The target is the Toprim domain of UPF0292 protein MA_4098 from Methanosarcina acetivorans.

Target sequence: GAVIIVEGKRDILSMKRLGIDGNFELATRHSLFNFSERIAKLGCEVIILTDWDRRGDILATKLSEYFGNFGIKPELQIRNKL

Starting antibody Fv, numbered sequentially along each chain: VH: DVQLQESGPGLVKPSQSLSLTCSVTGYSITSGYFWNWIRQFPGNKLEWMGYITIFGYTRYNPSLKNRVSITRDTSKNQFFLKLNSVTAEDTARYYCTREVKGKIYWGQGTLVTVSA VL: DIVMTQSQKFMSTSVGDRVSITCKASQNVGKALAWYQQKPGQSPKLLIYSASNRATGVPDRFTGSGSGTDFTLTINNMKSEDLADYFCQQHYSYLDTFGAGTKLELK

The predicted pose of the binder on its target:
């Protein structure tokens, strides 16, 4: 199983209504690096589905940078298409 | 294949610092994931001490009360442990390890005895 | 700290037996759990990762099961070469913690 990173609980509900389910994690704006460290330790593939807006793009970029420190290349393809 | 080999003094006096080297072959320490130090006490208890990542970020076990530091030399493909103010309770077999996607791969281990 | 408890420090067994070693986490660790085998004078060797996946070269008589807080390592058709210490380890947090180990001995 992959870990799916979203911004809020409403995003989880929206994904489930679209038939997308999995191991959801809510990105925390407080200590984003520590969040990324915890997710990296799980040893799973990582998918980033933050909102398609300027704020969500910035968050996705920061998450991708932090995951690089742990040798992880998160999947952004689904986000880019949504 | 990836190999990890610990080296350093086997005997350290109380109150001094313990310094160990991990020499890594077959894989670059700048190419993923978590590079740990883990020790095993008499009686077999295992304790994670800390790690260093590919960008040099470090994280330490709070139980070591800031006595530990982990550094690296990427040009030699080595990373290092320093443990300050040692006591007999620090006597253990010290391992360097590579942790990849939830899997720990262990070096050979080196025994360090802290004794007057 | 996530405390990993292996309630049996020693287990007596015989060649050919089915042996089950248990490990309990003090909180939910999902499937972020691995099992290690350590023979005398040797480094720990990875057996099982992600609770149930065998590492490369590990015989299929070793199986891992469980999720959350309760985990089991099962050895089917125990062989003399399987006499060793077995440790569970969680990696749910940055702070890896290990069980105290279970030593398999011959009856």
């Amino acid at each position: 199983g992959a870990v799916i990173i979203v911004e809020g609980k409403r995003d989880i509900l929206s994904m489930k209504r679209l038939g997308i389910d999995g191991n959801f994690e809510l990105a925390t704006r407080h200590s984003l690096f520590n969040f990324s460290e915890r997710i990296a330790k799980l040893g799973c593939e990582v998918i980033i589905l933050t909102d398609w807006d300027r704020r969500g793009d910035i968050l996705a970029t920061k998450l991708s940078e932090y995951f690089g420190n742990f040798g992880i290349k998160p999947e952004l393809q689904i986000r880019n298409k949504l | 294949d990836v190999q990890l080999q610990e080296s350093g003094p086997g005997l350290v006096k109380p109150s001094q610092s313990l310094s160990l080297t991990c020499s890594v072959t077959g894989y670059s320490i700048t190419s993923g994931y978590f590079w740990n130090w883990i020790r095993q006490f008499p009686g077999n208890k295992l304790e994670w001490m800390g790690y260093i990542t590919i960008f040099g970020y470090t994280r330490y076990n709070p139980s070591l009360k800031n006595r530990v530091s982990i550094t690296r030399d990427t040009s030699k493909n080595q990373f290092f442990l320093k443990l300050n103010s040692v006591t007999a309770e620090d006597t253990a077999r010290y391992y360097c390890t590579r942790e990849v996607k939830g899997k720990i791969y262990w070096g050979q281990g080196t025994l360090v005895t802290v004794s007057a | 700290d996530i405390v990993m408890t292996q309630s049996q420090k020693f287990m007596s067994t015989s060649v050919g037996d089915r042996v089950s070693i248990t490990c309990k986490a003090s909180q939910n660790v999902g499937k972020a759990l691995a099992w290690y085998q350590q023979k005398p004078g040797q480094s720990p060797k990875l057996l099982i990762y992600s609770a149930s996946n065998r590492a490369t070269g590990v015989p299929d008589r070793f199986t891992g099961s469980g999720s959350g807080t309760d985990f089991t390592l099962t050895i089917n058709n125990m062989k003399s070469e399987d006499l060793a210490d077995y440790f569970c380890q969680q990696h749910y947090s940055y702070l890896d913690t290990f069980g105290a180990g279970t030593k398999l001995e011959l009856k």

All structures and binding outcomes described here are computed predictions, and none has been measured.

## Trial 1: Glycines in CDR-H1 and CDR-L1

The replacements H:G32N and L:G30N are together predicted to be strongly deleterious. The prefixes H: and L: mark the antibody's heavy and light chains, and target residues have no prefix.

Neither glycine makes steady contact with the target in the parent, the best design so far, and the variant has no reliable binding pose. Asparagine adds bulk and restricts the backbone, which could disturb a loop, but the contacts do not explain the result. The starting design remains the parent.

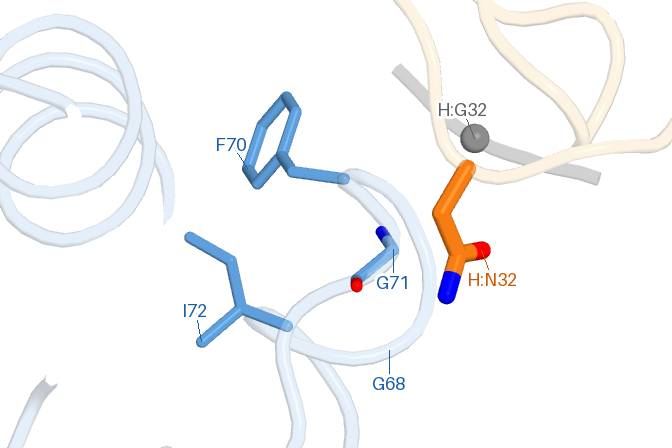
H:G32N is laid onto the parent's pose near target G68, F70, G71 and I72, with the old residue gray, the new one orange and the target's residues blue. In every panel, a dashed line is a polar contact in that particular model; only those that persist from model to model count as bonds in the text.

## Trial 2: Two positions in CDR-H2

Combining H:F55V with H:R59K is predicted to be strongly deleterious. In the parent, H:F55 rests against G68 and N69, while H:R59 lies against the helical residue E37 and forms a salt bridge with it.

The variant cannot be placed on the target with confidence. Valine has less reach than phenylalanine, and lysine keeps the positive charge but lacks arginine's flat guanidinium group, which can engage both oxygens of a carboxylate. Either difference could matter. The parent is kept.

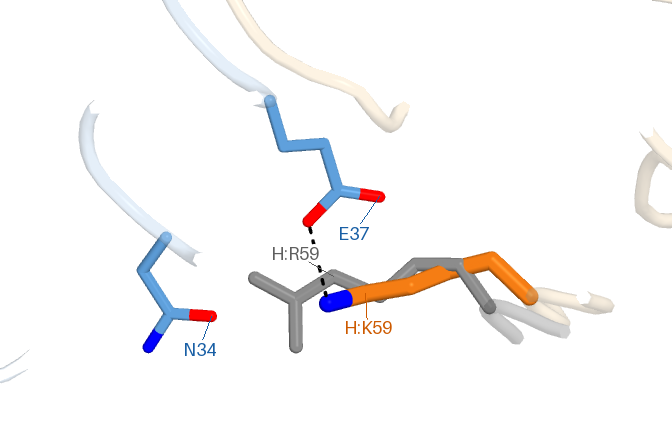
H:R59K is shown with target N34 and E37.

## Trial 3: CDR-H1 with CDR-H2

H:G32N, H:F34I and H:R59K give a variant in which the combined change is predicted to be strongly deleterious. The parent's H:F34 touches A40, K41 and F70, spanning two helical stretches of the target.

Isoleucine is also hydrophobic, but may not cover the same surface as a flat ring. With no dependable pose, and with H:G32 and the arginine facing E37 also changed, its share of the loss is unknown. None of the three is retained.

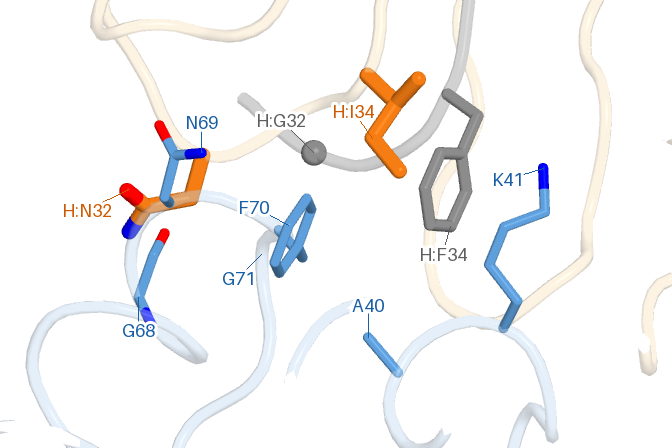
H:F34I and H:G32N appear beside target A40, K41, N69, F70 and G71.

## Trial 4: CDR-H1 with CDR-H3

The pair H:G32N and H:K101R is predicted to be strongly deleterious. In the parent, H:K101 only grazes G43 in a target loop, and H:G32 has no persistent partner.

The charge is conserved, yet no convincing complex emerges. Such sparse contacts offer no explanation, and the parent stands.

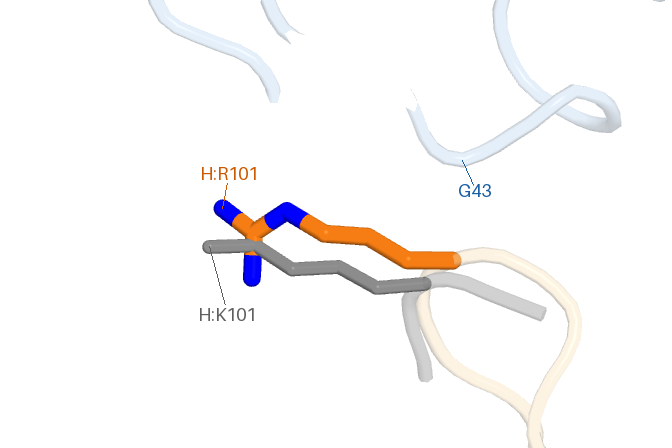
H:K101R is superimposed on the parent's pose next to target G43.

## Trial 5: Three heavy-chain positions

H:G32N, H:F34I and H:K101R are jointly predicted to be strongly deleterious. This variant is the previous one minus the ring that meets A40, K41 and F70, and it too lacks a trustworthy pose.

Isoleucine does not rescue the other two replacements, but a background that has already lost its pose reveals little about H:F34 itself. The parent is unchanged.

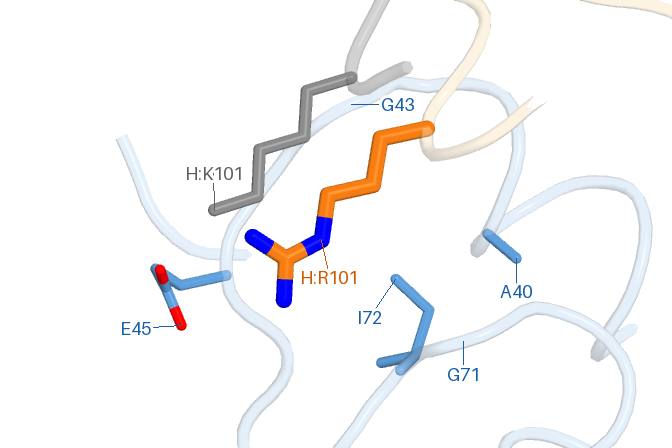
H:K101R is drawn with target A40, G43, E45, G71 and I72.

## Trial 6: CDR-H2 with CDR-L3

For H:I54V, H:Y57F and L:H91V, the net effect is predicted to be strongly deleterious. In the parent, H:I54 contacts N69 and H:Y57 contacts target F33. L:H91 hydrogen-bonds to the backbone of K41 and leans on L42.

The heavy-chain replacements trim only a methyl group and a hydroxyl, whereas valine's side chain cannot make histidine's hydrogen bond. That makes L:H91V a plausible suspect, although the variant has no settled pose in which to check. All three are discarded.

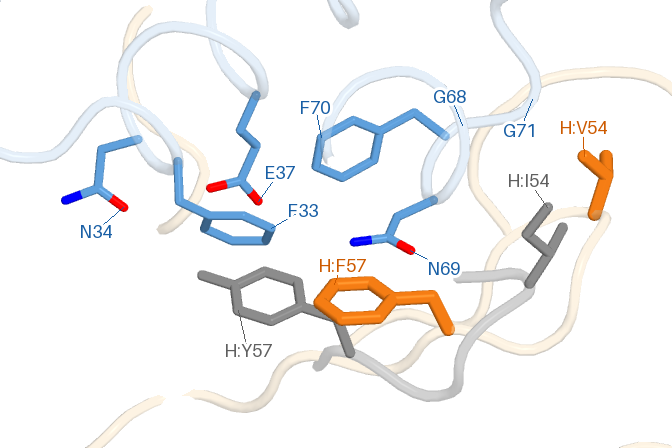
H:Y57F and H:I54V are shown near target F33, E37, N69 and F70.

## Trial 7: CDR-H2 with CDR-H3

Introducing H:Y57F, H:R59T and H:K101L is predicted to be strongly deleterious. The parent's residues meet target F33, E37 and, lightly, G43, respectively, but the variant's placement is uncertain.

Two positive charges disappear here. Threonine is short and neutral, so it cannot preserve the salt bridge to E37, a likely contributor to the loss. The parent stays.

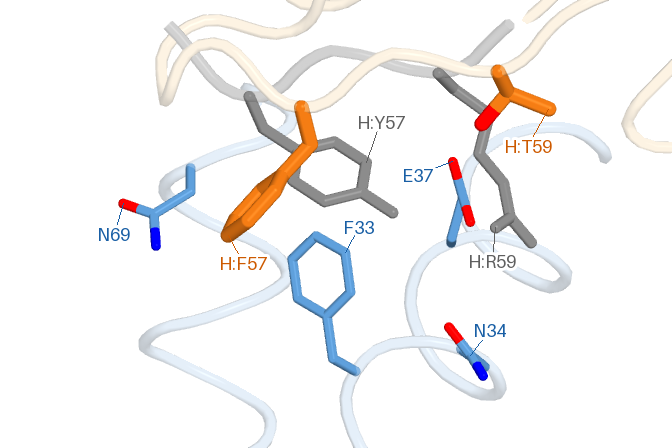
H:Y57F and H:R59T appear with target F33, N34, E37 and N69.

## Trial 8: CDR-H2, CDR-L1 and CDR-L3

The set H:F55N, L:A32L and L:H91P is predicted to be deleterious. This time the variant keeps a pose. H:N55 trades the ring's packing against G68 and N69 for a hydrogen bond to the G68 backbone, and L:L32 presses on L42, which alanine only brushed. Elsewhere, H:T53 bonds to the N69 backbone, H:R59 bonds to N34, and H:I54 reaches G71.

However, L:P91 hardly touches K41, giving up histidine's hydrogen bond and its contact with L42. L:Y92 also loses L42. The new contacts apparently do not make up for what is lost, and the parent is retained.

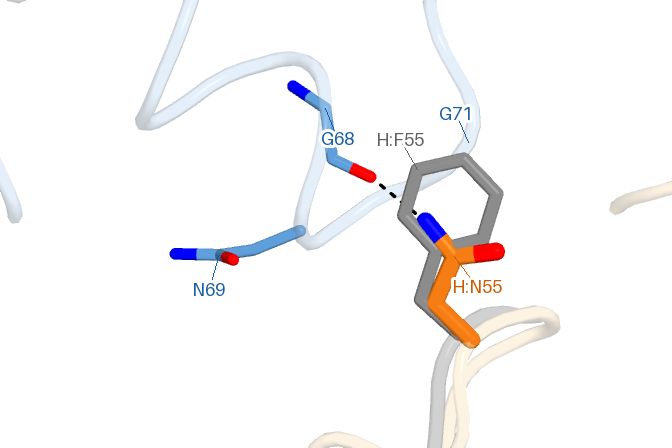
H:F55N is shown near target G68, N69 and G71, with the parent laid onto the variant's pose.

## Trial 9: Two positions in CDR-L3

Together, L:H91V and L:D96E are predicted to be strongly deleterious. Both parent residues hold K41: L:H91 bonds to its backbone, and L:D96 forms a salt bridge with its side chain.

Valine removes the hydrogen-bonding group, while glutamate extends the acid by one methylene. Disturbing both holds on the same lysine may be why no reliable pose is found. Neither replacement is carried forward.

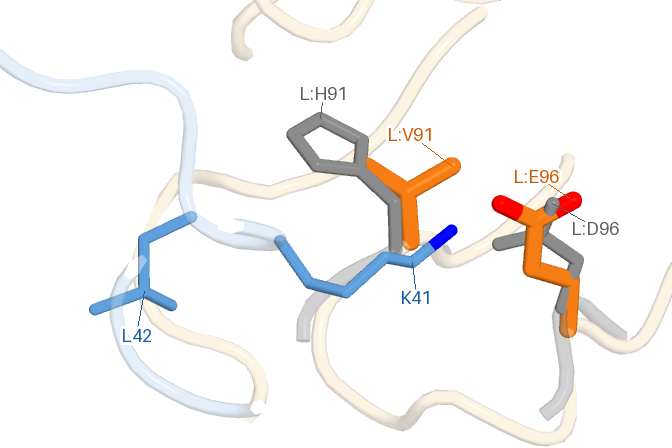
L:H91V and L:D96E are laid onto the parent's pose beside target K41 and L42.

## Trial 10: Three positions in CDR-H2

The combination of H:T53H, H:Y57F and H:R59N is predicted to be strongly deleterious. The parent's compact H:T53 hydrogen-bonds to N69 and sits against F70, where histidine might be too large.

H:Y57F removes a hydroxyl near target F33, and H:R59N removes the charge paired with E37. Without a credible pose, these effects cannot be separated. The starting design is still the parent.

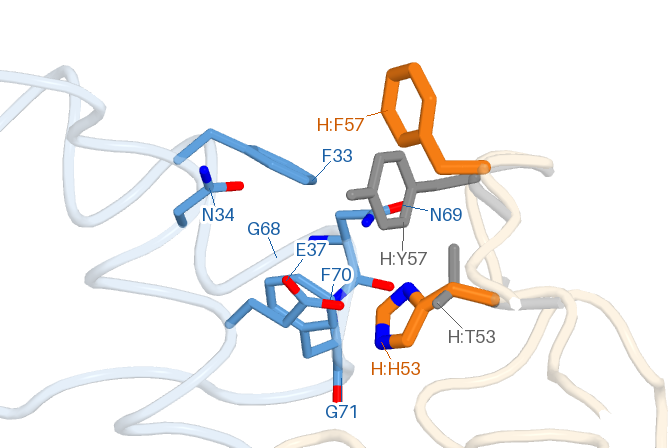
H:Y57F and H:T53H are overlaid on the parent's pose near target F33, E37, N69 and F70.

## Trial 11: An aromatic in each of CDR-H1 and CDR-H2

H:Y33E with H:F55M is predicted to be beneficial. H:Y33 lies against F70 and G71 in the parent, whereas H:E33 only skims A40, F70 and I72. H:M55 keeps the contact with N69 but no longer packs against G68.

The interface loses packing, so the contacts do not account for the gain. Flexible side chains may fit the end of this helix more easily than two rings, though neither replacement can be credited alone. This variant becomes the parent.

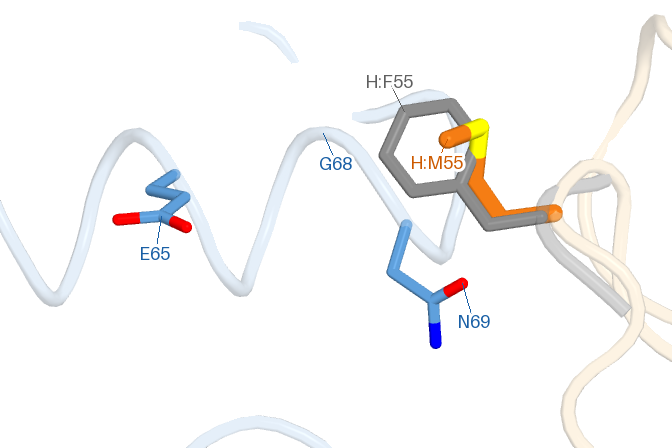
H:F55M is drawn with target E65, G68 and N69.

## Trial 12: CDR-H2 with CDR-L1

On the new parent, H:Y57I, H:R59K and L:G30N are predicted to be strongly deleterious. H:Y57 contacts target F33 and H:R59 pairs with E37 in the parent, while L:G30 has no steady contact.

The variant yields no well-defined complex. As in trials 2 and 3, a positive charge at H:59 is not enough to preserve the pose amid other changes. The parent from trial 11 is kept.

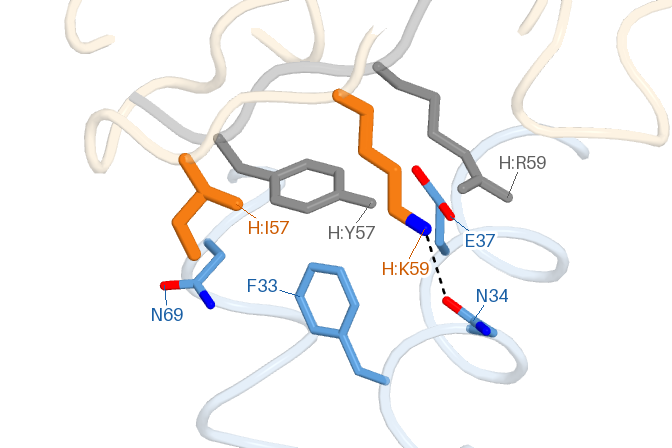
H:Y57I and H:R59K are shown with target F33, N34, E37 and N69.

## Trial 13: One position on each chain

Pairing H:R59K with L:H91V is predicted to be strongly deleterious. The parent uses these positions for the salt bridge to E37 and the hydrogen bond to the K41 backbone, about one turn apart on the same helix.

Again no dependable pose results. Weakening both attachments could release that helix, but their separate contributions are unresolved. The parent is unchanged.

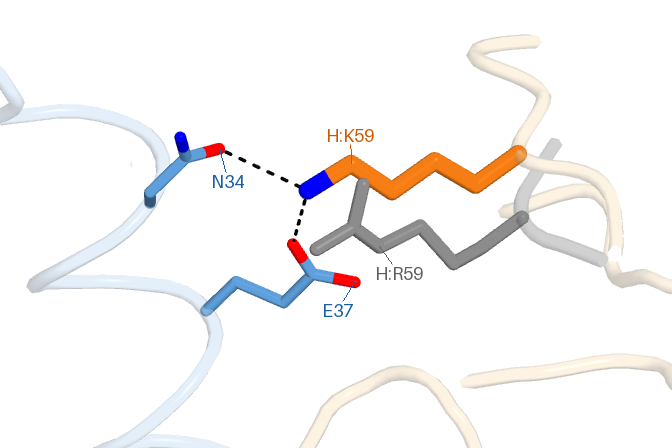
H:R59K appears next to target N34 and E37.

## Trial 14: The trial 4 pair on a different parent

H:G32N and H:K101R, now added to the trial 11 design, are predicted to be strongly deleterious. A pose is available here. Where glycine only brushes F70 and G71, H:N32 makes a backbone-to-backbone hydrogen bond with F70 and contacts I72. H:R101 settles against G43, whereas lysine lightly touches both G43 and E45.

H:T53 gains a bond to the N69 backbone and H:Y57 reaches F70, but L:H91 and L:Y92 both lose their packing against L42. As in trial 8, heavy-chain gains accompany light-chain losses, suggesting that the contact with L42 matters. The pair is rejected.

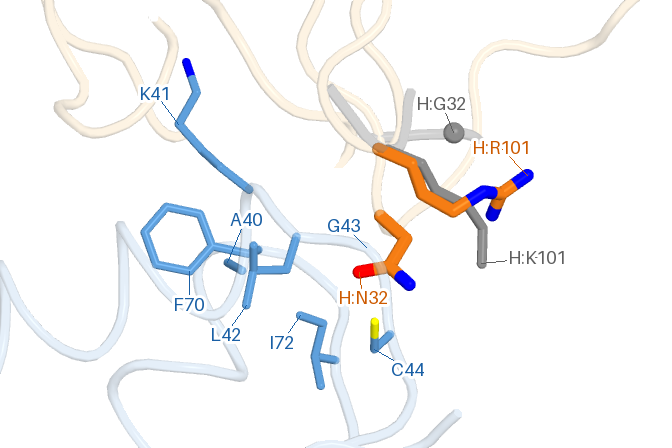
H:G32N and H:K101R are shown near target A40, L42, G43, F70 and I72, with the parent laid onto the variant's pose.

## Trial 15: A glycine and a tyrosine

The change to H:G32N and H:Y57I is predicted to be neutral. H:N32 hydrogen-bonds to the A40 backbone and contacts I72, and neighboring H:S31 gains packing and a backbone hydrogen bond at G71. H:I57 keeps tyrosine's contact with target F33 and adds N69 and F70.

These extra contacts bring no clear predicted gain, but they show that asparagine can be accommodated at H:32. The contrast with trial 14 casts suspicion on H:K101R, unless H:Y57I is compensating here. The parent stays.

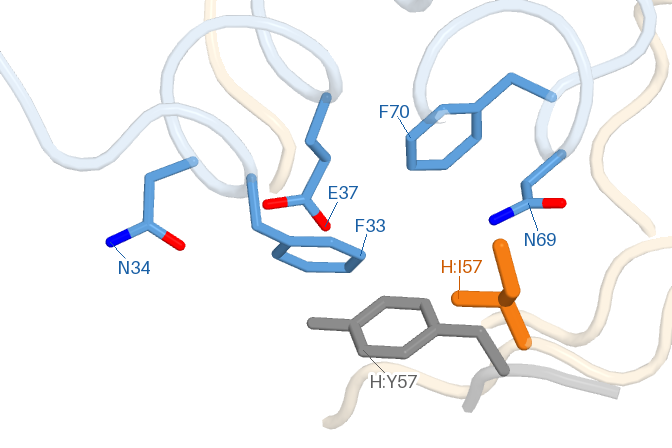
H:Y57I is drawn among target F33, N34, E37, N69 and F70.

## Trial 16: CDR-H1, CDR-H2 and CDR-L3

H:E33Q, H:I54V and L:Y94F are together predicted to be beneficial. Unlike the loosely touching glutamate, H:Q33 packs against F70 and hydrogen-bonds to its backbone. An amide can donate a hydrogen bond to an exposed carbonyl at a helix end, which a charged carboxylate cannot do.

H:V54 exchanges packing on N69 for light contacts from G68 to G71, and H:T53 gains a bond to the N69 backbone. L:F94 still rests against E37, suggesting that the hydroxyl is dispensable. Glutamine offers the clearest chemical explanation, but its effect is not isolated. All three replacements are kept.

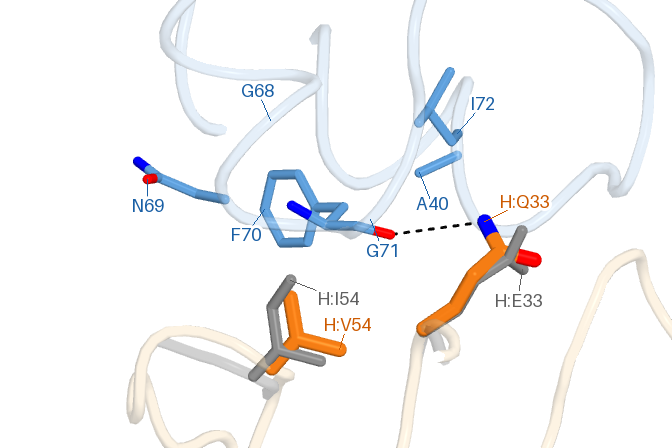
H:I54V and H:E33Q are shown with target A40, G68, N69, F70, G71 and I72.

## The resulting design

The trial 16 variant is the best overall, differing from the start by H:Y33Q, H:I54V, H:F55M and L:Y94F. It is predicted to bind far better than the starting design, with moderate confidence in the modelled interface.

Final sequence: VH: DVQLQESGPGLVKPSQSLSLTCSVTGYSITSGQFWNWIRQFPGNKLEWMGYITVMGYTRYNPSLKNRVSITRDTSKNQFFLKLNSVTAEDTARYYCTREVKGKIYWGQGTLVTVSA VL: DIVMTQSQKFMSTSVGDRVSITCKASQNVGKALAWYQQKPGQSPKLLIYSASNRATGVPDRFTGSGSGTDFTLTINNMKSEDLADYFCQQHYSFLDTFGAGTKLELK

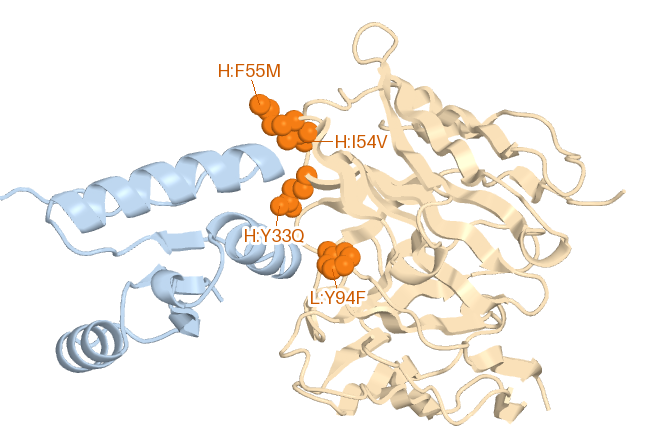
The whole final complex is shown with the target pale blue, the binder pale orange and the side chains that differ from the start as orange spheres.

## What the predictions favor

Along the target helix bearing E37, K41 and L42, the predictions favor complementary charges supported by rings. E37 takes a salt bridge from H:R59, a hydrogen bond from H:Y51 and packing from L:F94. K41 takes the acids H:E99 and L:D96, plus a backbone hydrogen bond from L:H91, which joins L:Y92 against L42. In the adjoining loop, H:K101 lies against G43 and pairs with E45 in the final model.

Around N69 and F70, the favored design combines packing with hydrogen bonds to the target backbone, using an amide at H:33, a small hydroxyl-bearing residue at H:53 and flexible methionine at H:55. The ring of H:F34 spans A40, K41 and F70. Target F33 is met by a hydrophobic side chain at H:57, either tyrosine or, in one neutral combination, isoleucine.

The predictions argue against replacing H:R59, L:H91, H:K101 or H:F34, even conservatively. Every variant that does so fares worse, although each also carries other replacements. They likewise discourage gaining contacts elsewhere at the expense of the light chain's hold on K41 and L42.